User: What part of the target does this nanobody cover? The target is an SCP2 domain-containing protein from the Asgard group, possibly just one domain of it.

Target: MIASKLYNFLEGYFPNNPGLMNFLKPGAMWEYIIKSPNLDGEQSQTVLTFHLLKQSDDSLEMVEGPAPAKPDLILYFTEKAILNIITGSPPAEQYYDLYRKIMTHPTEDMDIDYKINKSRLKLWRKGYRLWSKIYKFSHIRR

Starting nanobody: QVQLVESGGGLVQPGRSLRLSCAASGYDVSDGRTAWYRQAPGKQRELVASIRGGGYIQYADSVKGRFTISRDNGKNTVYLQMNSLKPEDTAVYYCNVLIREYWGQGTQVTVSS

Predicted complex (target, then binder):
């Protein structure tokens, strides 16, 4: 899919789903890196980079391009994985259920990974402890 | 800044063993997925094994029962123990994290009599 069409499709979902960042303080910021499938053994390329910024309890801003400051999390998806999850416009709980299913049974074209990009203490001060408990992200909760 | 350094490759006879290491910096191997890939001359790079935070492990069918992936979180290092090596295991072996985003330089494994 062309990057601009992919961005527009994702923009139809993420700003309308502030629940993804429930319990996080305003200023929480995630960078997304969307990877192409690994065809013919070639190294995959980044198809799209964008970031989400929680502006208020009910407002997520989505902006194309890398985060302007150090993001809390950097989230890596294959194109097929992110599209598979957001199809049907799932609410946050269902989004994270689908996310975890892909995490535990990935394929080359259906995969998700992430980098925790700030210290646990800094993340906890932003509300990630409750967020990770509710949405079952055990790595951050510890 | 993520860096990966592979080591442990070499020339061995069929039936012998090697242990490959992938030392990571700028990335915590206990959090995400670390994968071993290999590429033989004239062939596509293929997944060999991967290990993820929480301990989920995958193997290619061609190596199941012979290769074991593991990690040492204290050394921030992932290992590939390769037993019962065959000539068809000859390849450059690469370590990868973050969905093919970061790769090491590769380490050559050659299995021949």
């Amino acid at each position: 899919m062309i990057a601009s069409k992919l961005y527009n499709f994702l923009e139809g979902y993420f700003p309308n789903n502030p629940g993804l960042m429930n319990f996080l303080k305003p200023g929480a910021m995630w960078e997304y890196i969307i990877k192409s499938p690994n065809l013919d053994g070639e190294q995959s390329q980044t198809v799209l980079t964008f970031h989400l910024l929680k502006q208020s309890d009910d407002s997520l801003e989505m902006v194309e391009g890398p985060a302007p400051a150090k993001p809390d999390l950097i989230l890596y998806f294959t194109e097929k994985a992110i599209l598979n999850i957001i199809t049907g416009s799932p609410p946050a709980e269902q989004y994270y259920d689908l996310y975890r299913k892909i995490m535990t049974h990935p394929t080359e074209d259906m995969d998700i990974d992430y980098k925790i990009n700030k210290s646990r203490l800094k993340l906890w001060r932003k509300g990630y402890r409750l967020w990770s408990k509710i949405y079952k992200f055990s790595h951050i909760r510890r | 800044q993520v860096q990966l350094v592979e080591s442990g490759g070499g020339l061995v006879q069929p039936g012998r063993s090697l242990r490959l290491s992938c030392a990571a910096s700028g990335y915590d191997v206990s959090d995400g997925r670390t994968a071993w890939y290999r590429q033989a001359p004239g062939k596509q790079r293929e997944l060999v094994a991967s290990i993820r935070g929480g301990g989920y492990i995958q193997y290619a069918d061609s190596v199941k029962g012979r290769f074991t992936i593991s990690r040492d979180n204290g050394k921030n290092t992932v290992y590939l123990q390769m037993n019962s090596l065959k000539p068809e295991d000859t390849a450059v072996y690469y370590c990868n994290v973050l969905i093919r985003e970061y790769w090491g330089q590769g380490t050559q494994v050659t299995v021949s009599s």

Advisor: It covers strands carrying target Y76 and I112 to I116, the helical M103 and T104, and nearby loops. All structures and outcomes here come from computation, not measurement. Numbering is sequential along each chain, with no antibody scheme. Mutated residues are the binder's, their contacts are the target's, and each design is compared with the parent, the best so far.

User: What happens with D31Y, G53L and Y56S?

Advisor: D31 in CDR1 and G53 in CDR2 only graze the target, while Y56 in CDR2 rests on T104, H105 and P106. The combination is predicted to be very harmful. No reliable pose emerges, so the cost cannot be assigned to one mutation.

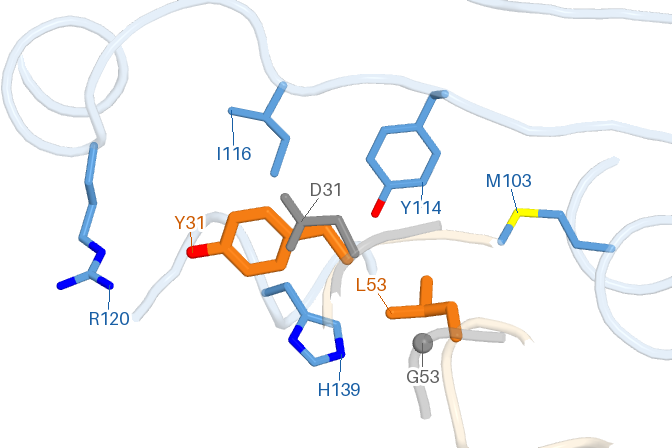
D31Y and G53L near target Y114, I116 and H139, with old side chains gray, new ones orange and target residues blue. Here and below, any dashes link polar atoms that lie close in one sampled model; only those that persist from model to model count as bonds in the text.

User: And G54E alone?

Advisor: G54, in CDR2, just brushes target H139. The mutation is computed to be favorable, and this design becomes the parent. The glutamate finds no lasting partner and binder R52 loses its salt bridge to target D111, so the contacts leave the gain unexplained.

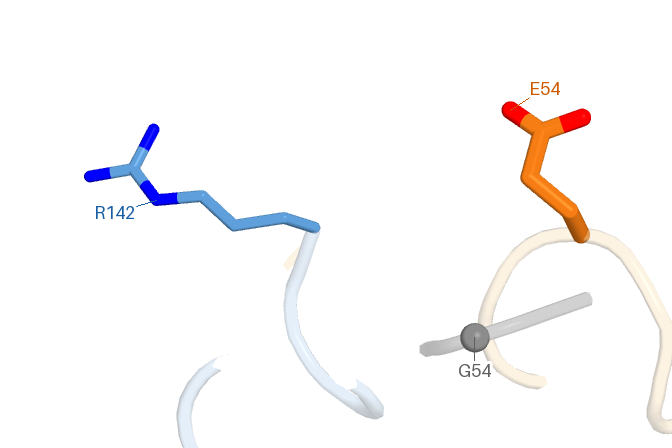
G54E near target R142, with the old binder laid onto the new pose.

User: What about R52F, G55N and I99L?

Advisor: In CDR2, R52 pairs with D113 and hydrogen-bonds to the backbones of M103 and I112, while G55 has no stable contact. I99 in CDR3 lies against K35, Y76, F77, D111 and I112. These mutations are predicted to be strongly harmful. The binder shifts, F52 meets Y114, and L99 loses K35. Giving up the arginine's polar bonds may contribute, but nothing isolates that.

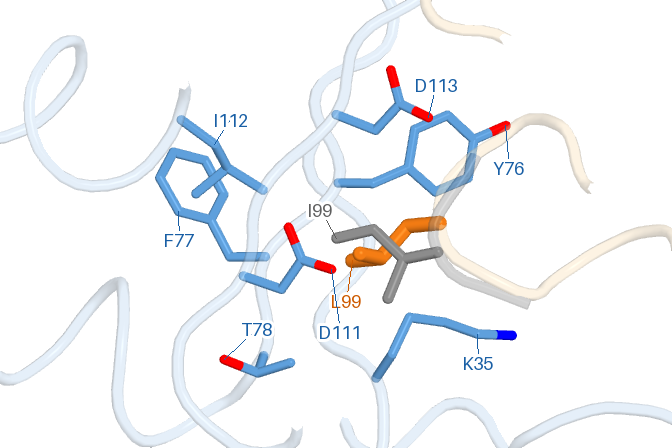
I99L among target K35, Y76, F77 and D111 to D113.

User: How do G26N, S30G and L98Q fare?

Advisor: G26 and S30 in CDR1 skim K115 and R141, respectively. L98 in CDR3 nestles against Y76 and D113 to K115. The design is computed to be highly unfavorable. The pose moves and Q98 hardly reaches Y76 and D113, suggesting that a polar amide replaces leucine's packing poorly.

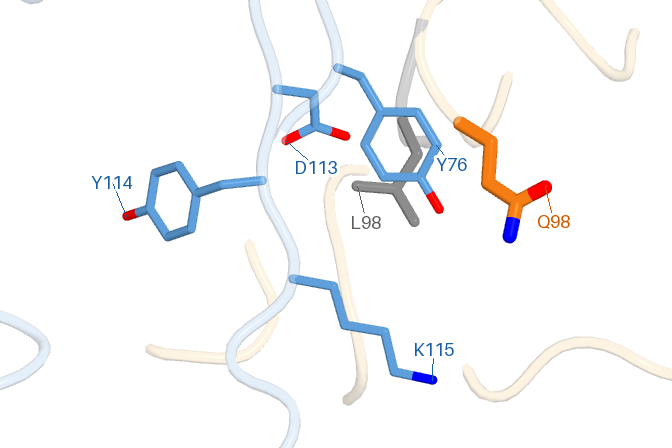
L98Q beside target Y76, D113, Y114 and K115.

User: Suppose I99L comes with Q58I.

Advisor: Q58 in CDR2 rests on P106 and hydrogen-bonds to its backbone, and I99 sits in the patch around Y76. The pair is predicted to be harmful. I58 still touches P106 but cannot make that bond, and L99 again loses K35. Either loss could matter.

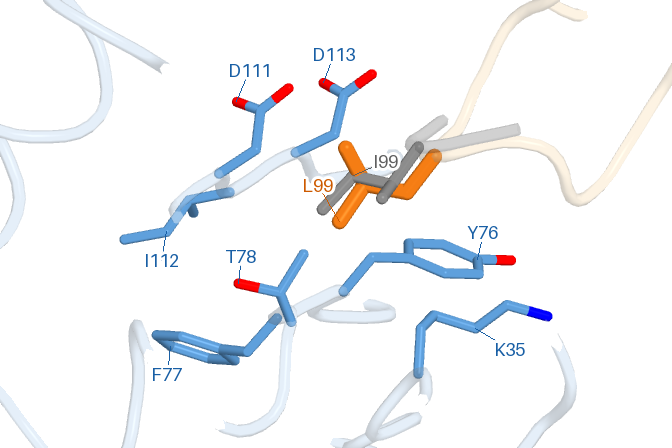
I99L against target Y76, F77 and D111 to D113.

User: What does G53E do?

Advisor: G53 has no persistent contact in the parent. Glutamate here is computed to be very unfavorable. It hydrogen-bonds to Y114 and touches H139, but the binder is displaced. The loop may need glycine's small size or backbone flexibility.

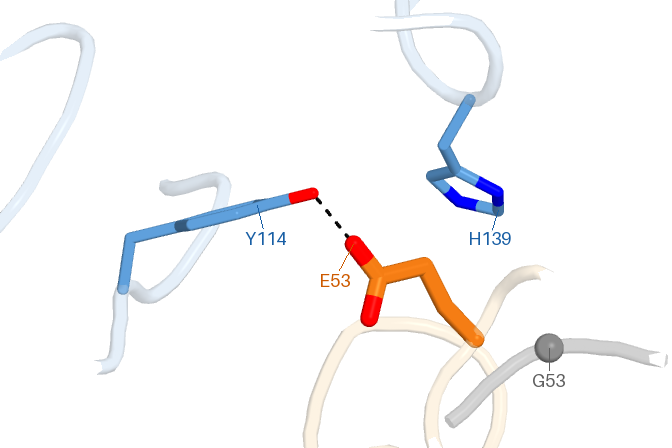
G53E near target Y114 and H139, with the old binder laid onto the new pose.

User: And R52F, Q58I and I99G together?

Advisor: These replace R52's salt bridge to D113, Q58's bond to P106 and I99's packing around Y76. The set is predicted to be helpful, and all three mutations join the parent. In a shifted pose, F52 lies against M103, Y114 and H139, I58 meets T104, and G99 hydrogen-bonds to D113 through its backbone. Binder D31 also pairs backbones with target I116. R52F and Q58I each appeared in poorer designs with leucine at 99, so glycine may let the binder settle closer to the strand, though it is never tested alone.

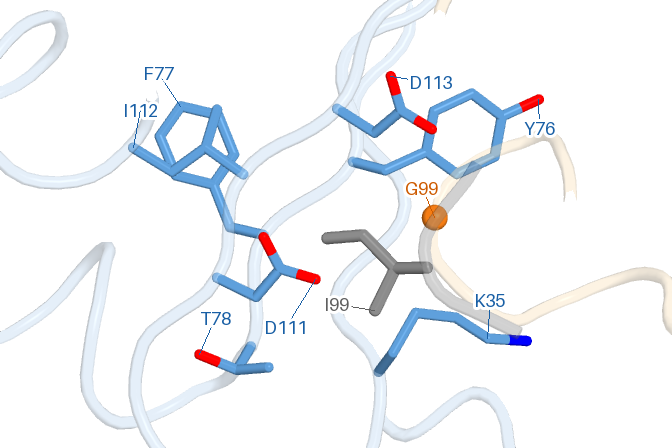
I99G beside target Y76, F77 and D111 to D113.

User: What about R33K with G55N?

Advisor: R33 in CDR1 forms salt bridges with both D111 and D113, while G55 remains free. The prediction is that the pair is severely harmful, with no dependable pose. Lysine keeps the charge but may span two carboxylates less well than arginine, although G55N clouds that reading.

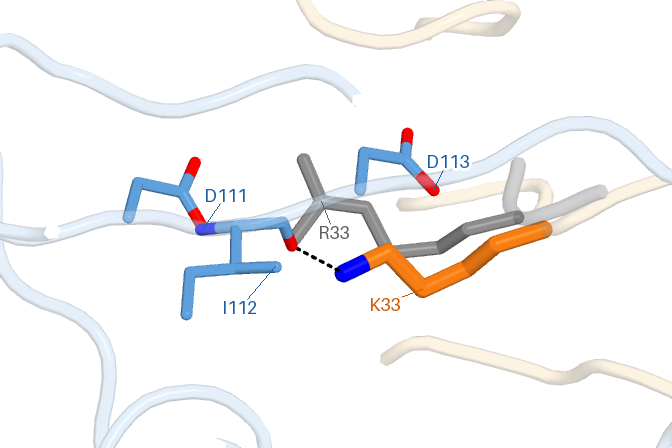
R33K by target D111, I112 and D113.

User: And S30D, R33I and L98F?

Advisor: S30 grazes R120, R33 holds the two aspartates, and L98 contacts Y76, K115 and D113. This design is computed to be strongly unfavorable. It has no trustworthy pose. Removing the positive charge facing an acidic patch is one plausible cause.

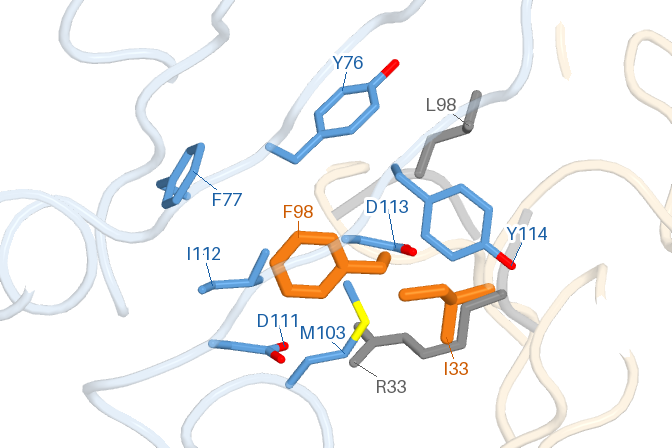
L98F and R33I near target Y76, D111 and D113, with the variant laid onto the earlier design's pose.

User: What if G55N accompanies Y56T?

Advisor: G55 has no regular partner, and Y56 leans on T104. Together the mutations are predicted to be helpful, and both are carried forward. N55 stays free and T56 only brushes T104 and S138. Binder R33 gains a hydrogen bond to the backbone of target I112, while binder E54 loses bonds to target S138 and H139. The benefit may therefore be indirect.

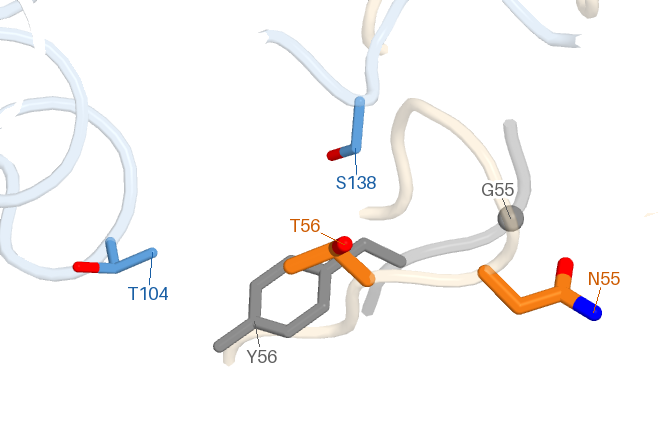
Y56T and G55N near target T104 and S138.

User: How about S30D, L98N and G99R?

Advisor: S30 now makes a backbone hydrogen bond with R120. L98 and G99 each make one with D113, and L98 also presses on Y76 and K115. The trio is computed to be very unfavorable. D30 adds a salt bridge to R120 and R99 reaches Y76, but N98 retains only K115, and binder Y37 and R100 leave target L39. The lost packing may outweigh the new charge pair.

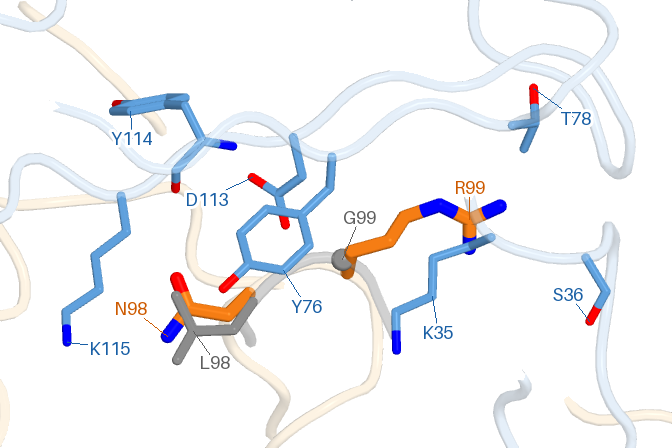
G99R and L98N near target Y76, D113 and K115.

User: What does F52P change?

Advisor: F52 sits against M103, Y114 and H139. Proline in its place is predicted to be highly harmful. It holds none of those contacts, and binder R33 loses its bond to target I112. Proline is probably too short to fill this site and may also distort the loop.

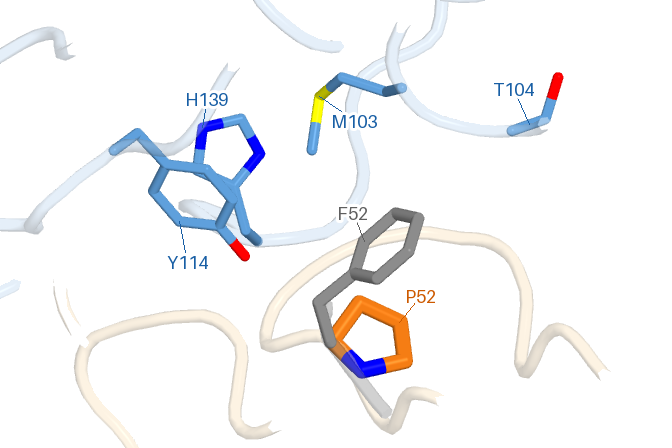
F52P among target M103, T104, Y114 and H139.

User: And L98Y?

Advisor: L98 lies on Y76 and K115, with its backbone bond to D113. The mutation is computed to be unfavorable. Tyrosine keeps all of these and adds a hydrogen bond to K115, yet binder Y27 loses its packing on that lysine. The larger ring may crowd it out.

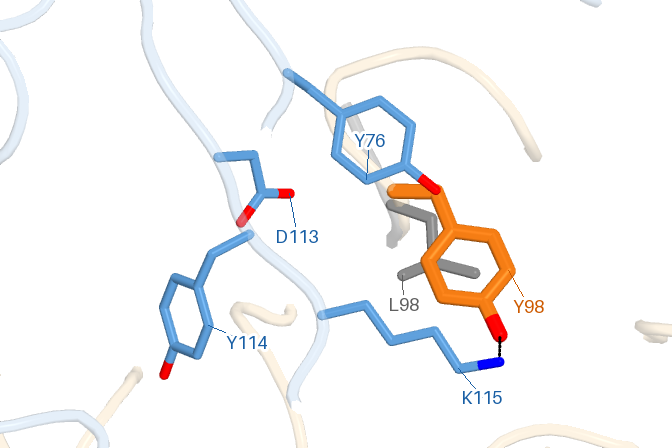
L98Y beside target Y76, D113 and K115.

User: What about Y27R and V97I?

Advisor: Y27 in CDR1 rests on K115, and V97 in CDR3 skims D113. A strongly harmful effect is predicted. I97 still only skims, R27 has no stable contact, and the binder's Y37 and R100 lose target L39. An arginine near lysine may be repelled where an aromatic ring could pack.

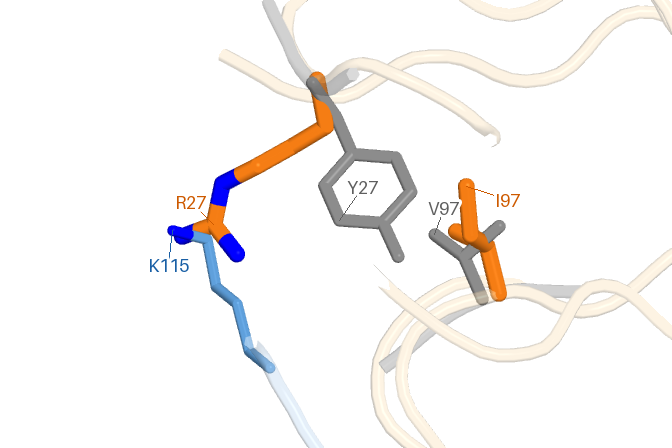
Y27R and V97I near target K115.

User: How do S30Y, R33N and T56S do?

Advisor: S30 bonds to R120, R33 engages D111, I112 and D113, and T56 lightly touches T104 and S138. The combination is computed to be highly unfavorable, and no convincing pose forms. As with R33I, losing the charge is a suspect, but other mutations come with it.

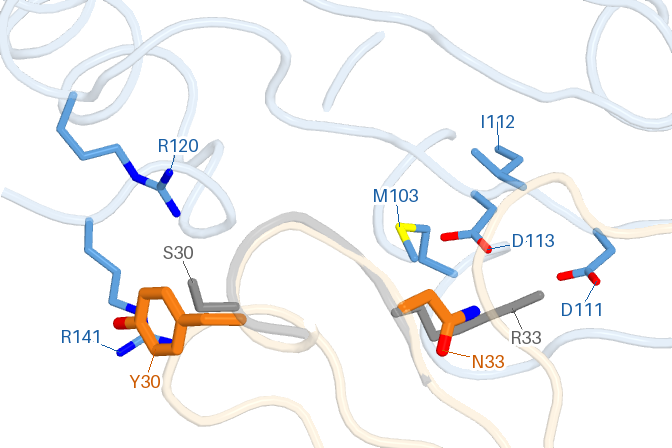
R33N and S30Y near target D111, D113 and R120, with the variant laid onto the earlier design's pose.

User: And D31A, G32I and E54K?

Advisor: D31 pairs backbones with I116 and forms a salt bridge with R120. Its neighbor G32 grazes Y114, and E54 brushes S138 and R141. This set is predicted to be very harmful. Without a reliable pose, crowding at 32 and a positive charge near target R141 are only guesses at the cause.

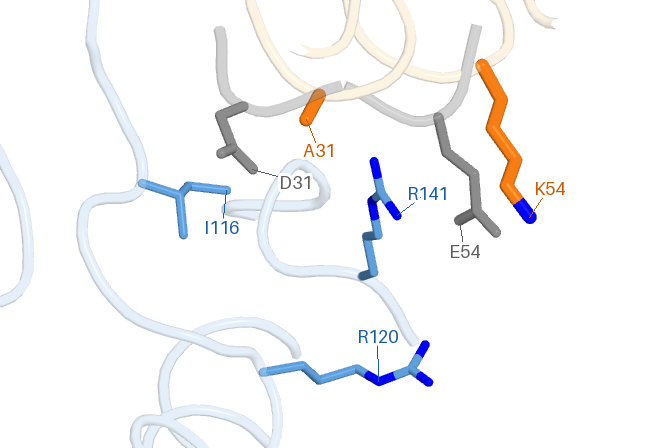
D31A and E54K near target I116, R120 and R141.

User: What about D31S, G32A and R33K?

Advisor: D31 holds I116 and R120, G32 just reaches Y114, and R33 bridges both aspartates. These mutations are predicted to be harmless, about level with the parent, which stays. S31 keeps the I116 contacts without the salt bridge. K33 keeps its D111 salt bridge and I112 bond but only packs on D113. Backbone pairing thus seems more important than charge at 31, and lysine can serve at 33 in this setting, despite its earlier result.

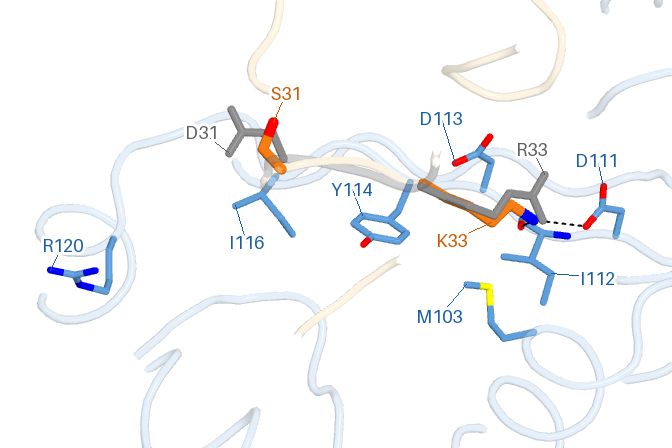
R33K and D31S near target D111, D113, I116 and R120.

User: And Y27E, S30M and G53Q?

Advisor: Y27 lies on K115, while S30 and G53 make backbone hydrogen bonds with R120 and Y114, respectively. The design is computed to be strongly unfavorable. The pose shifts and E27 and M30 lose contact. Q53 takes up I116 while binder D31 loses both I116 and R120, so a side chain at 53 may be displacing CDR1.

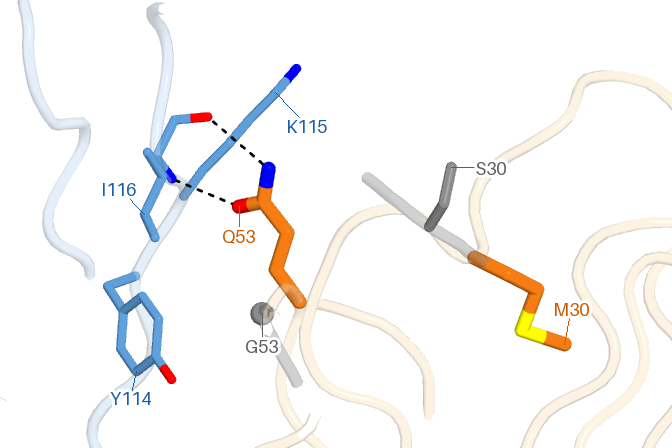
G53Q and S30M near target Y114 to I116, with the old binder laid onto the new pose.

User: Which design is best overall?

Advisor: The one carrying R52F, G54E, G55N, Y56T, Q58I and I99G. It is predicted to be far better than the start, with a confidently modelled interface.

Its sequence: QVQLVESGGGLVQPGRSLRLSCAASGYDVSDGRTAWYRQAPGKQRELVASIFGENTIIYADSVKGRFTISRDNGKNTVYLQMNSLKPEDTAVYYCNVLGREYWGQGTQVTVSS

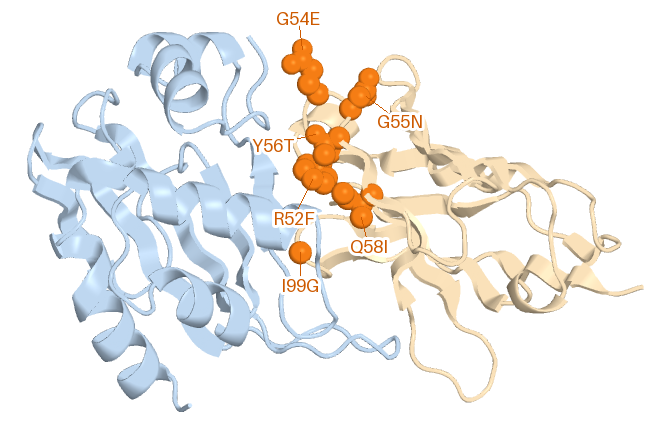
The whole final complex, target pale blue and binder pale orange, with side chains that differ from the start as orange spheres.

User: So what does this target want from a binder?

Advisor: The predictions favor backbone hydrogen bonds to the target strand from D113 to I116, made by binder positions 31, 53, 98 and 99. They favor a positive side chain at binder 33 facing target D111 and D113, most consistently arginine. Packing comes from binder F52 on target M103, Y114 and H139, binder L98 on target Y76 and K115, and binder Y27 on that same lysine. Binder R100 and E101, never varied, add salt bridges to target D111 and K35.

On the binder, the predictions favor keeping glycine at 53 and, in this pose, at 99. They argue against proline at 52 and aromatic or amide replacements at 98. Charged residues at 27 and neutral ones at 33 also look best avoided, though those appear only alongside other mutations.